Mutating a minibinder against an ArsR-type protein

The target is an HTH arsR-type domain-containing protein from Desulfarculaceae.

Target sequence: MSSLAESQERADAVTEMVKAIAHPVRLRIISLLCQSDQRVIFMAERLERTPAAVSQQLRILRMSGLVSTERREGEVFYTLANPQLRQLLACLDGCQAA

Starting binder sequence: NRSERLRAKKDELADLFIEYFDYVEAYEAAKRRGGSEERIEDLKEIIRVLAEEIVTLLKIIVKEEEEMEEQQ

Folding the sequences together gives this model.
Amino acid sequence: MSSLAESQERADAVTEMVKAIAHPVRLRIISLLCQSDQRVIFMAERLERTPAAVSQQLRILRMSGLVSTERREGEVFYTLANPQLRQLLACLDGCQAA
Amino acid sequence: NRSERLRAKKDELADLFIEYFDYVEAYEAAKRRGGSEERIEDLKEIIRVLAEEIVTLLKIIVKEEEEMEEQQ
Repeated sequence: MSSLAESQERADAVTEMVKAIAHPVRLRIISLLCQSDQRVIFMAERLERTPAAVSQQLRILRMSGLVSTERREGEVFYTLANPQLRQLLACLDGCQAA
Repeated sequence: NRSERLRAKKDELADLFIEYFDYVEAYEAAKRRGGSEERIEDLKEIIRVLAEEIVTLLKIIVKEEEEMEEQQ
């Protein structure tokens, strides 16, 4: 069993994750990234927002550890940082939500 | 009030995430130890149900966030 300090750190981390994903724009970004790794320009077009606005939201997700970046052929792609999070959220597009 | 109810929902969501991750860890441990097929399937079903509950509550919270922003 983890120490009390480790358990509290885990609970705090989950709380920060909830704050980061429980946002209208950020959840849409997560949904797109569940489908595929993406560039800012593509996400901005799909969300009908400016690249600057999407980049600001992506920065919040990066600081929370939910997305990471990878450079491919001179372009920056954003990815979901945790495979388990991808599995959980994969059903956002096709989940049976009441 | 509305703000307090939304905070309570976020606390509930955090609890569901913690429970989800705990069951995922138990599932992975059972697979490493070669646990019974029945136990592994039971864990998978629990994880699936938790994931559905998480997504449902998350959508509710996001909708309520949008409504609060529109009234400001």

All structures and changes in binding described here are computational predictions, and none has been checked by measurement.

The first variant carries E65V, in the binder's second helix, and is predicted to bind more tightly than the starting design. Both glutamate and valine rest against target P24. A proline ring offers a nonpolar surface and no partner for a charge, so valine is probably the more suitable neighbor. This variant becomes the running best.

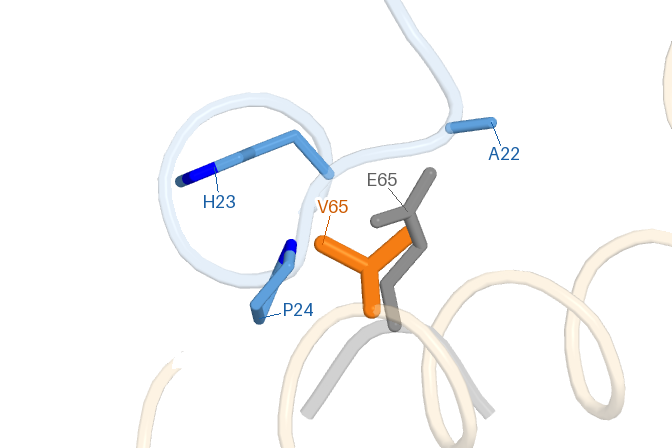
E65V beside target A22, H23 and P24, with the old side chain in gray, the new one in orange and target residues in blue. Throughout, dashed lines are the polar contacts of just the one model drawn; a bond that most other predictions lack is treated as absent in the text.

F21N, in the first helix, is far inferior to the running best by the score. The phenylalanine lies against target V14, M17 and Q84, whereas with asparagine the binder has no reliable placement on the target. A small polar amide likely cannot cover this largely hydrophobic patch as the ring does. Binder F21 stays.

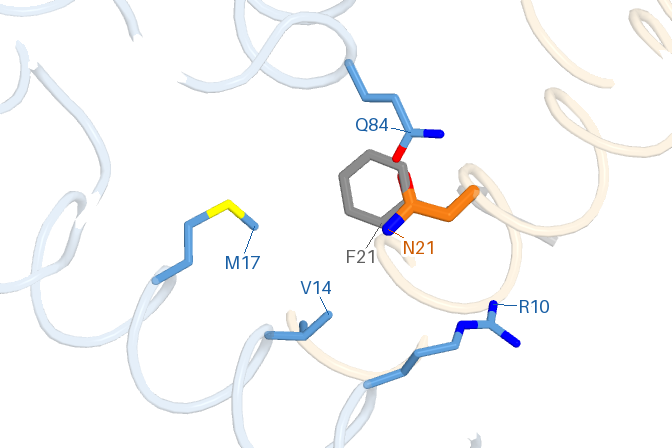
F21N with target R10, V14, M17 and Q84.

Combining L13I, I18R and E69R gives a variant predicted to bind much more weakly. In the running best, binder L13 touches target V18, binder I18 meets target A11 and V14, and binder E69 hydrogen bonds to target H23. No dependable complex emerges, and the mutations are dropped. Arginine at 18 would bring a long, charged chain onto a small nonpolar surface, though any of the three could be responsible.

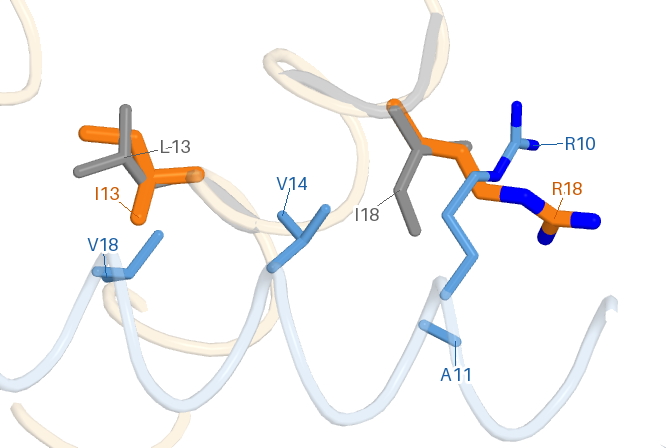
I18R and L13I laid onto the earlier design's pose, near target A11, V14 and V18.

With A14L, I18V and E69L, the design is far inferior by the score and is set aside. Binder A14 only grazes target V14, T15 and V18, but there may be too little room for leucine. Valine at 18 offers less surface to target A11 and V14, and a leucine side chain at 69 cannot hydrogen bond to target H23. These remain possibilities, since the variant's binding geometry is uncertain.

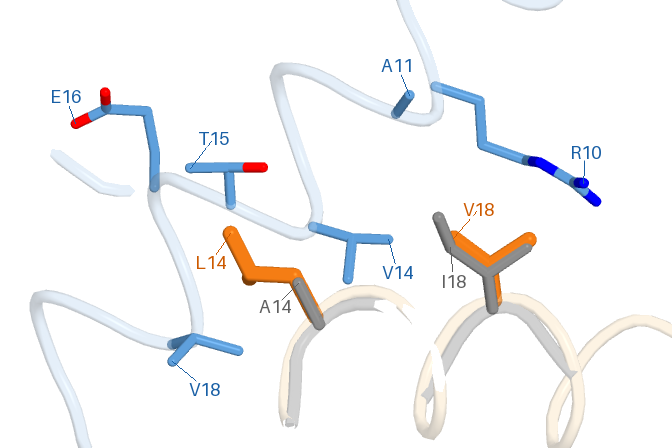
I18V and A14L overlaid on the earlier pose, with target A11, V14, T15 and V18.

The variant with Y20F, I61D and E69R is predicted to bind much more weakly and is not kept. Beforehand, binder Y20 lies on target L88 and binder I61 brushes target A22; afterward, the binder cannot be placed with confidence. Aspartate may be costly beside a nonpolar alanine, and arginine again replaces the hydrogen-bond partner of target H23. The effect of removing the tyrosine hydroxyl cannot be separated from these.

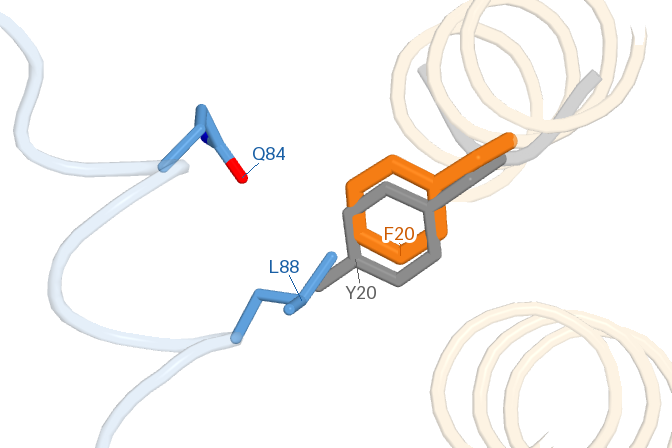
Y20F superimposed on the earlier pose, beside target Q84 and L88.

F17Y, I61A and V62A together are far inferior by the score, so the running best stands. Binder F17 sits among target M17, V18, I21 and L88, while binder V62 fits against target A22, H23, P24 and L27, where a loop leads into a helix. The variant yields no trustworthy complex. Plausibly the added hydroxyl is poorly accommodated among hydrophobic side chains, or the alanines leave a gap over the loop.

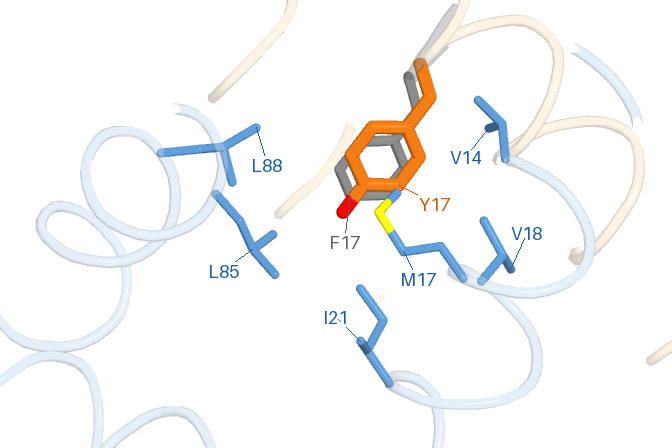
F17Y laid onto the earlier pose, among target M17, V18, I21 and L88.

A variant carrying K10V, V24T and E66D is predicted to bind more tightly. Each new residue keeps its predecessor's partner: binder V10 rests on target V18, binder T24 grazes target Q84, and binder D66 meets target P24. Binder A14 also now settles against target V14 and T15. Trading a flexible, charged lysine for a compact hydrophobe may help the first helix sit closer, although no mutation is isolated here. All three join E65V in the running best.

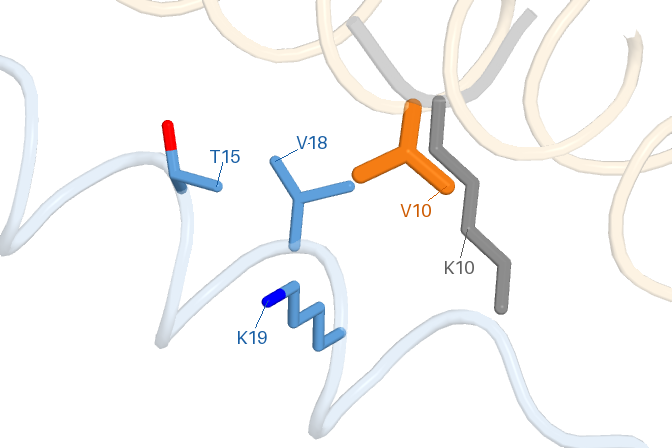
K10V with target T15, V18 and K19.

D11A, F17L and L43A leave the design about level by the score, and are not adopted. Binder position 11 loses a glancing contact with target T15, and position 43 has no persistent contact either way. Leucine at 17 touches target V14 in place of M17, V18, I21 and L88. Binder Y20 gains target C91, while binder I54 and L58 lose target L88 and I21, respectively. The contacts do not readily explain the even result, but another hydrophobe at 17 appears tolerable in this combination.

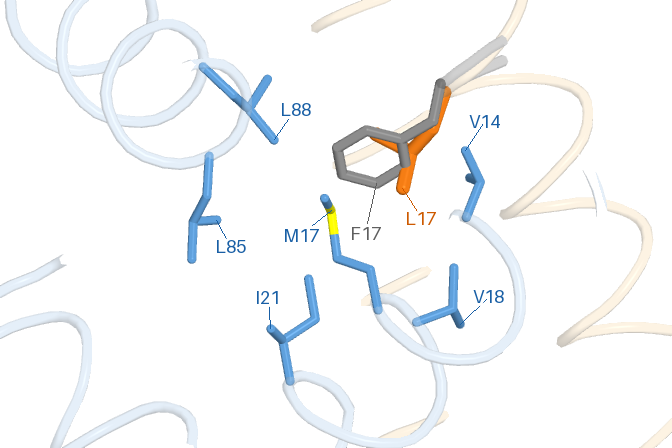
F17L among target V14, M17, V18, I21 and L88.

Introducing L13I, F17D and V55P produces a design predicted to bind much more weakly. It has no convincing bound arrangement and is discarded. Aspartate would put a charge in the hydrophobic site that binder F17 fills. Binder V55 lies against target L92 and C95, and proline there could distort the second helix because it lacks a backbone amide hydrogen. Either might be enough.

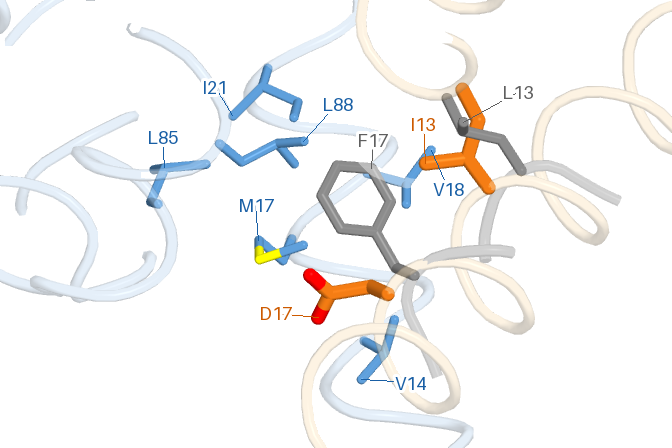
F17D and L13I overlaid on the earlier pose, with target M17, V18, I21 and L88.

The combination of A14L, F17L and V62I is far inferior by the score and is left behind. Its new contacts cannot be assigned reliably. Since F17L was tolerated in other company, suspicion falls on the added bulk elsewhere: leucine at 14 may crowd target V14 and T15, and isoleucine at 62 may overfill the space by target A22, H23, P24 and L27.

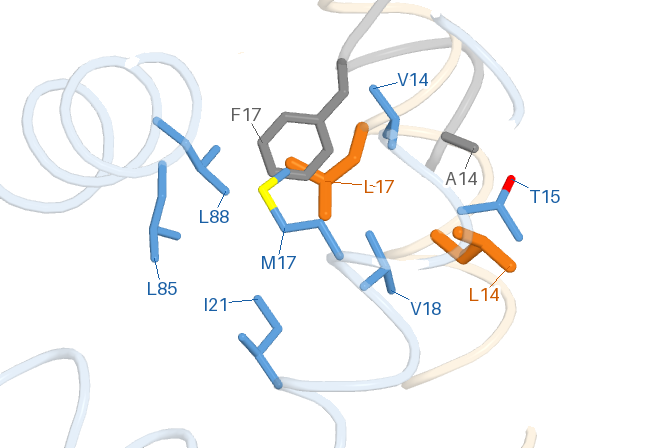
F17L and A14L with target V14, T15, M17, V18 and L88.

With A14E, V62L and D66N, the binder is predicted to bind much more weakly, and the running best is unchanged. Again the model finds no secure placement. The mutations enlarge the same two closely fitted binder residues, this time adding a charge opposite target V14 and T15, so crowding is again a reasonable guess. Asparagine at 66 also removes a charge beside target P24, to unknown effect.

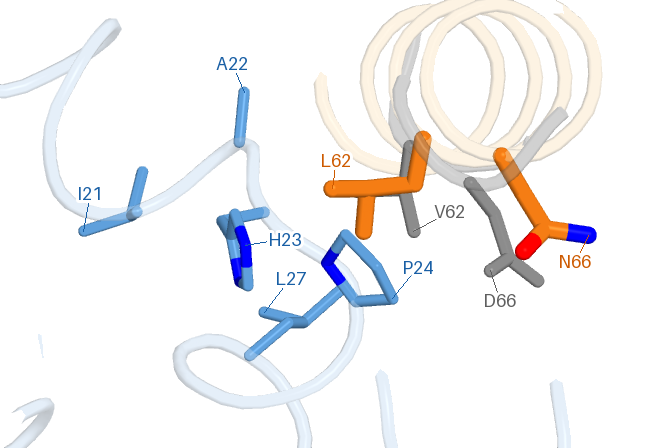
V62L and D66N superimposed on the earlier pose, near target A22, H23, P24 and L27.

A14Q, I54M and V55I make a variant that is far inferior by the score and is not retained. In the running best, binder I54 contacts target L88, and binder V55 contacts target L92 and C95; where their replacements sit is unresolved. Both remain hydrophobic, whereas glutamine at 14 is much longer and more polar than alanine. That makes A14Q the likeliest cause, though an unproven one.

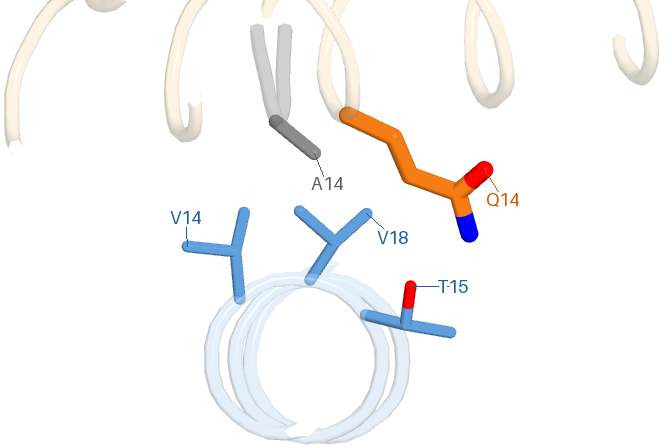
A14Q beside target V14, T15 and V18.

The variant bearing D11L, L13I and D66V is predicted to bind much more weakly. Like the old residues, binder L11 skims target T15, binder I13 meets target V18, and binder V66 meets target P24. Elsewhere binder F17 gains target V14, but binder L58 loses target L27 and binder E69 loses its hydrogen bond to target H23. The cost may therefore come from a shift of the second helix. None of these mutations is carried forward.

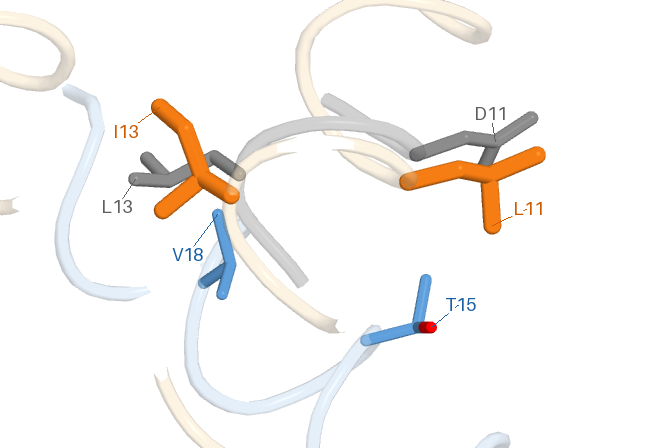
L13I and D11L with target T15 and V18.

F17P, Y20A and I54F are together far inferior by the score and are dropped. All three original residues contact target L88, and without them no well-defined complex is predicted. Proline probably disturbs the first helix, alanine strips away an aromatic surface, and phenylalanine at 54 may be the wrong shape to compensate.

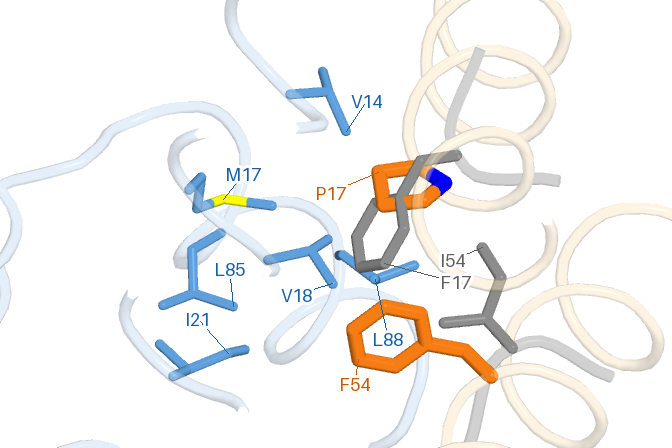
F17P and I54F among target M17, V18, I21, L85 and L88.

A design with F21M, K59L and E69L is predicted to bind much more weakly, leaving the running best in place. Before mutation, binder F21 covers target M17 and Q84, binder K59 touches target Q96, and binder E69 bonds to target H23. The new interface is too uncertain to read. Methionine may be a poor substitute for a flat ring, and it is suggestive that every variant replacing binder E69 has fared badly.

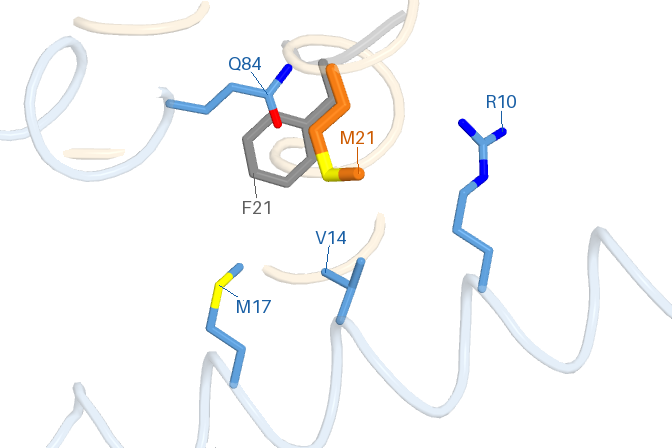
F21M with target R10, V14, M17 and Q84.

Making A14G, F17L and D22P leaves the design far inferior by the score, and it is rejected. Glycine removes the methyl group facing target V14 and T15, and proline removes the carboxylate that forms a salt bridge with target R10. Both also tend to destabilize helices, which may explain the lack of a credible bound structure better than F17L does.

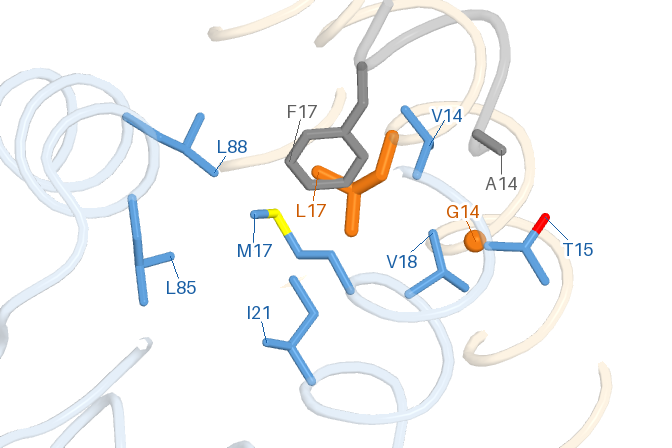
F17L and A14G near target V14, T15, M17, V18 and L88.

I61T on its own is predicted to bind about as tightly as the running best. Isoleucine rests against target A22, while the smaller threonine only just reaches it. The extra nonpolar contact thus seems to contribute little, and a small, uncharged polar residue is acceptable here. The running best stays as it is.

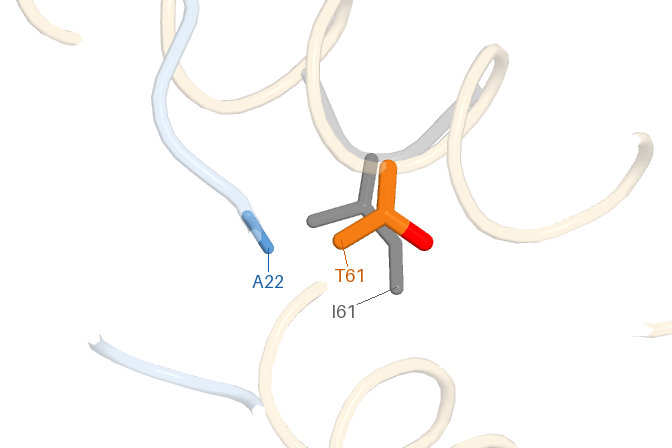
I61T beside target A22.

The variant combining E25D, V55I and I61T is superior by the score. Binder E25 has no lasting target contact, but the shorter D25 hydrogen bonds to target Q84. Binder I55 keeps target L92 while losing C95, and binder T61 sits against target A22. In addition, binder V10 reaches target K19, binder F17 reaches target L85, and binder F21 gains a backbone hydrogen bond with target Q84. Because I61T alone was neutral, the gain probably involves E25D, V55I or the combination, perhaps through better pairing of the target's glutamine. All three enter the running best.

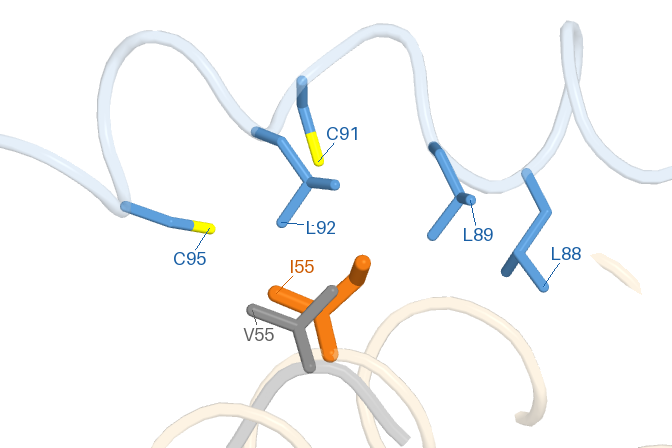
V55I with target L88, C91, L92 and C95.

With T24Y, V65Y and D66I, the design is predicted to bind much more weakly. Binder T24 now hydrogen bonds to target Q84 in the running best, whereas tyrosine bonds to and lies against target Q87. Binder position 65 still touches target H23 and P24, and position 66 still touches target P24. However, binder V10 leaves target K19, and the hydrogen bonds from binder F21 to target Q84 and from binder E69 to target H23 disappear. The larger side chains may push the helices out of position, and the mutations are not kept.

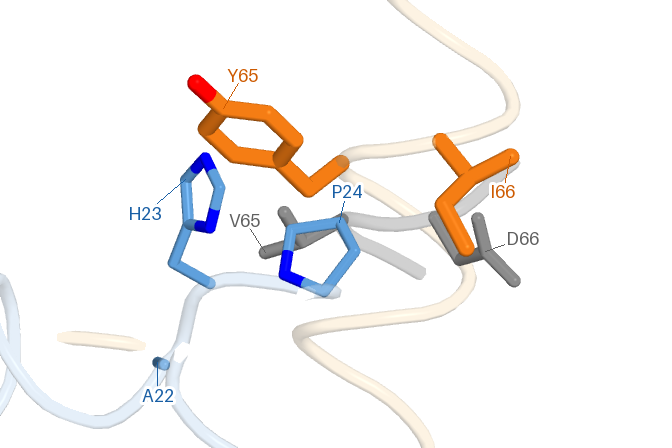
V65Y and D66I with target A22, H23 and P24.

The best design overall carries K10V, V24T, E25D, V55I, I61T, E65V and E66D. It is predicted to bind much more tightly than the starting design, and its interface is modelled with confidence.

Final binder sequence: NRSERLRAKVDELADLFIEYFDYTDAYEAAKRRGGSEERIEDLKEIIRVLAEEIITLLKITVKEVDEMEEQQ

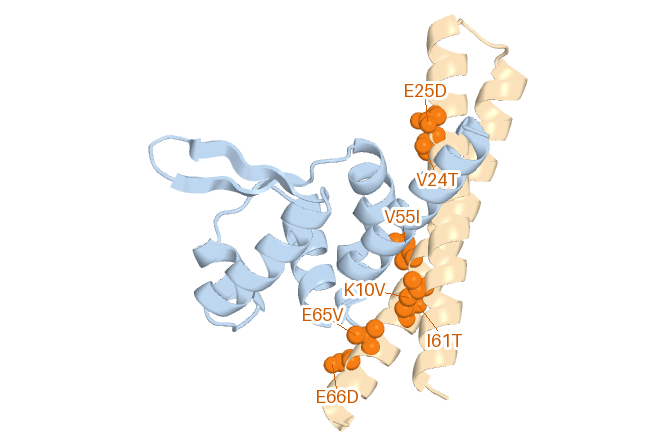
The whole final complex, with the target in pale blue, the binder in pale orange and side chains that differ from the start as orange spheres.

Against this target, the predictions favor two intact helices presenting a closely fitted hydrophobic face. On the first, binder F17, Y20 and F21 cover the region around target M17, V18, L85 and L88, flanked by binder V10, L13, A14 and I18. Position 21 has the most direct evidence, strongly preferring phenylalanine to asparagine, while 17 can accept leucine in at least one setting. On the second helix, binder I54 and I55 meet target L88 and L92, and binder L58, V62 and V65 cover the stretch from target I21 to L27. Valine is favored over glutamate at 65, and 61 takes either isoleucine or threonine.

Around that core, the favored design supplies polar partners: binder D22 for target R10, binder T24 and D25 for target Q84, and binder E69 for target H23. The predictions argue against prolines in the helices, charges in the core, added bulk at binder positions 24, 65 and 66 together, and replacing binder L13, A14, I18, V62 or E69. These cautions come from variants with several mutations, so they mark risky positions without establishing the cost of any one change.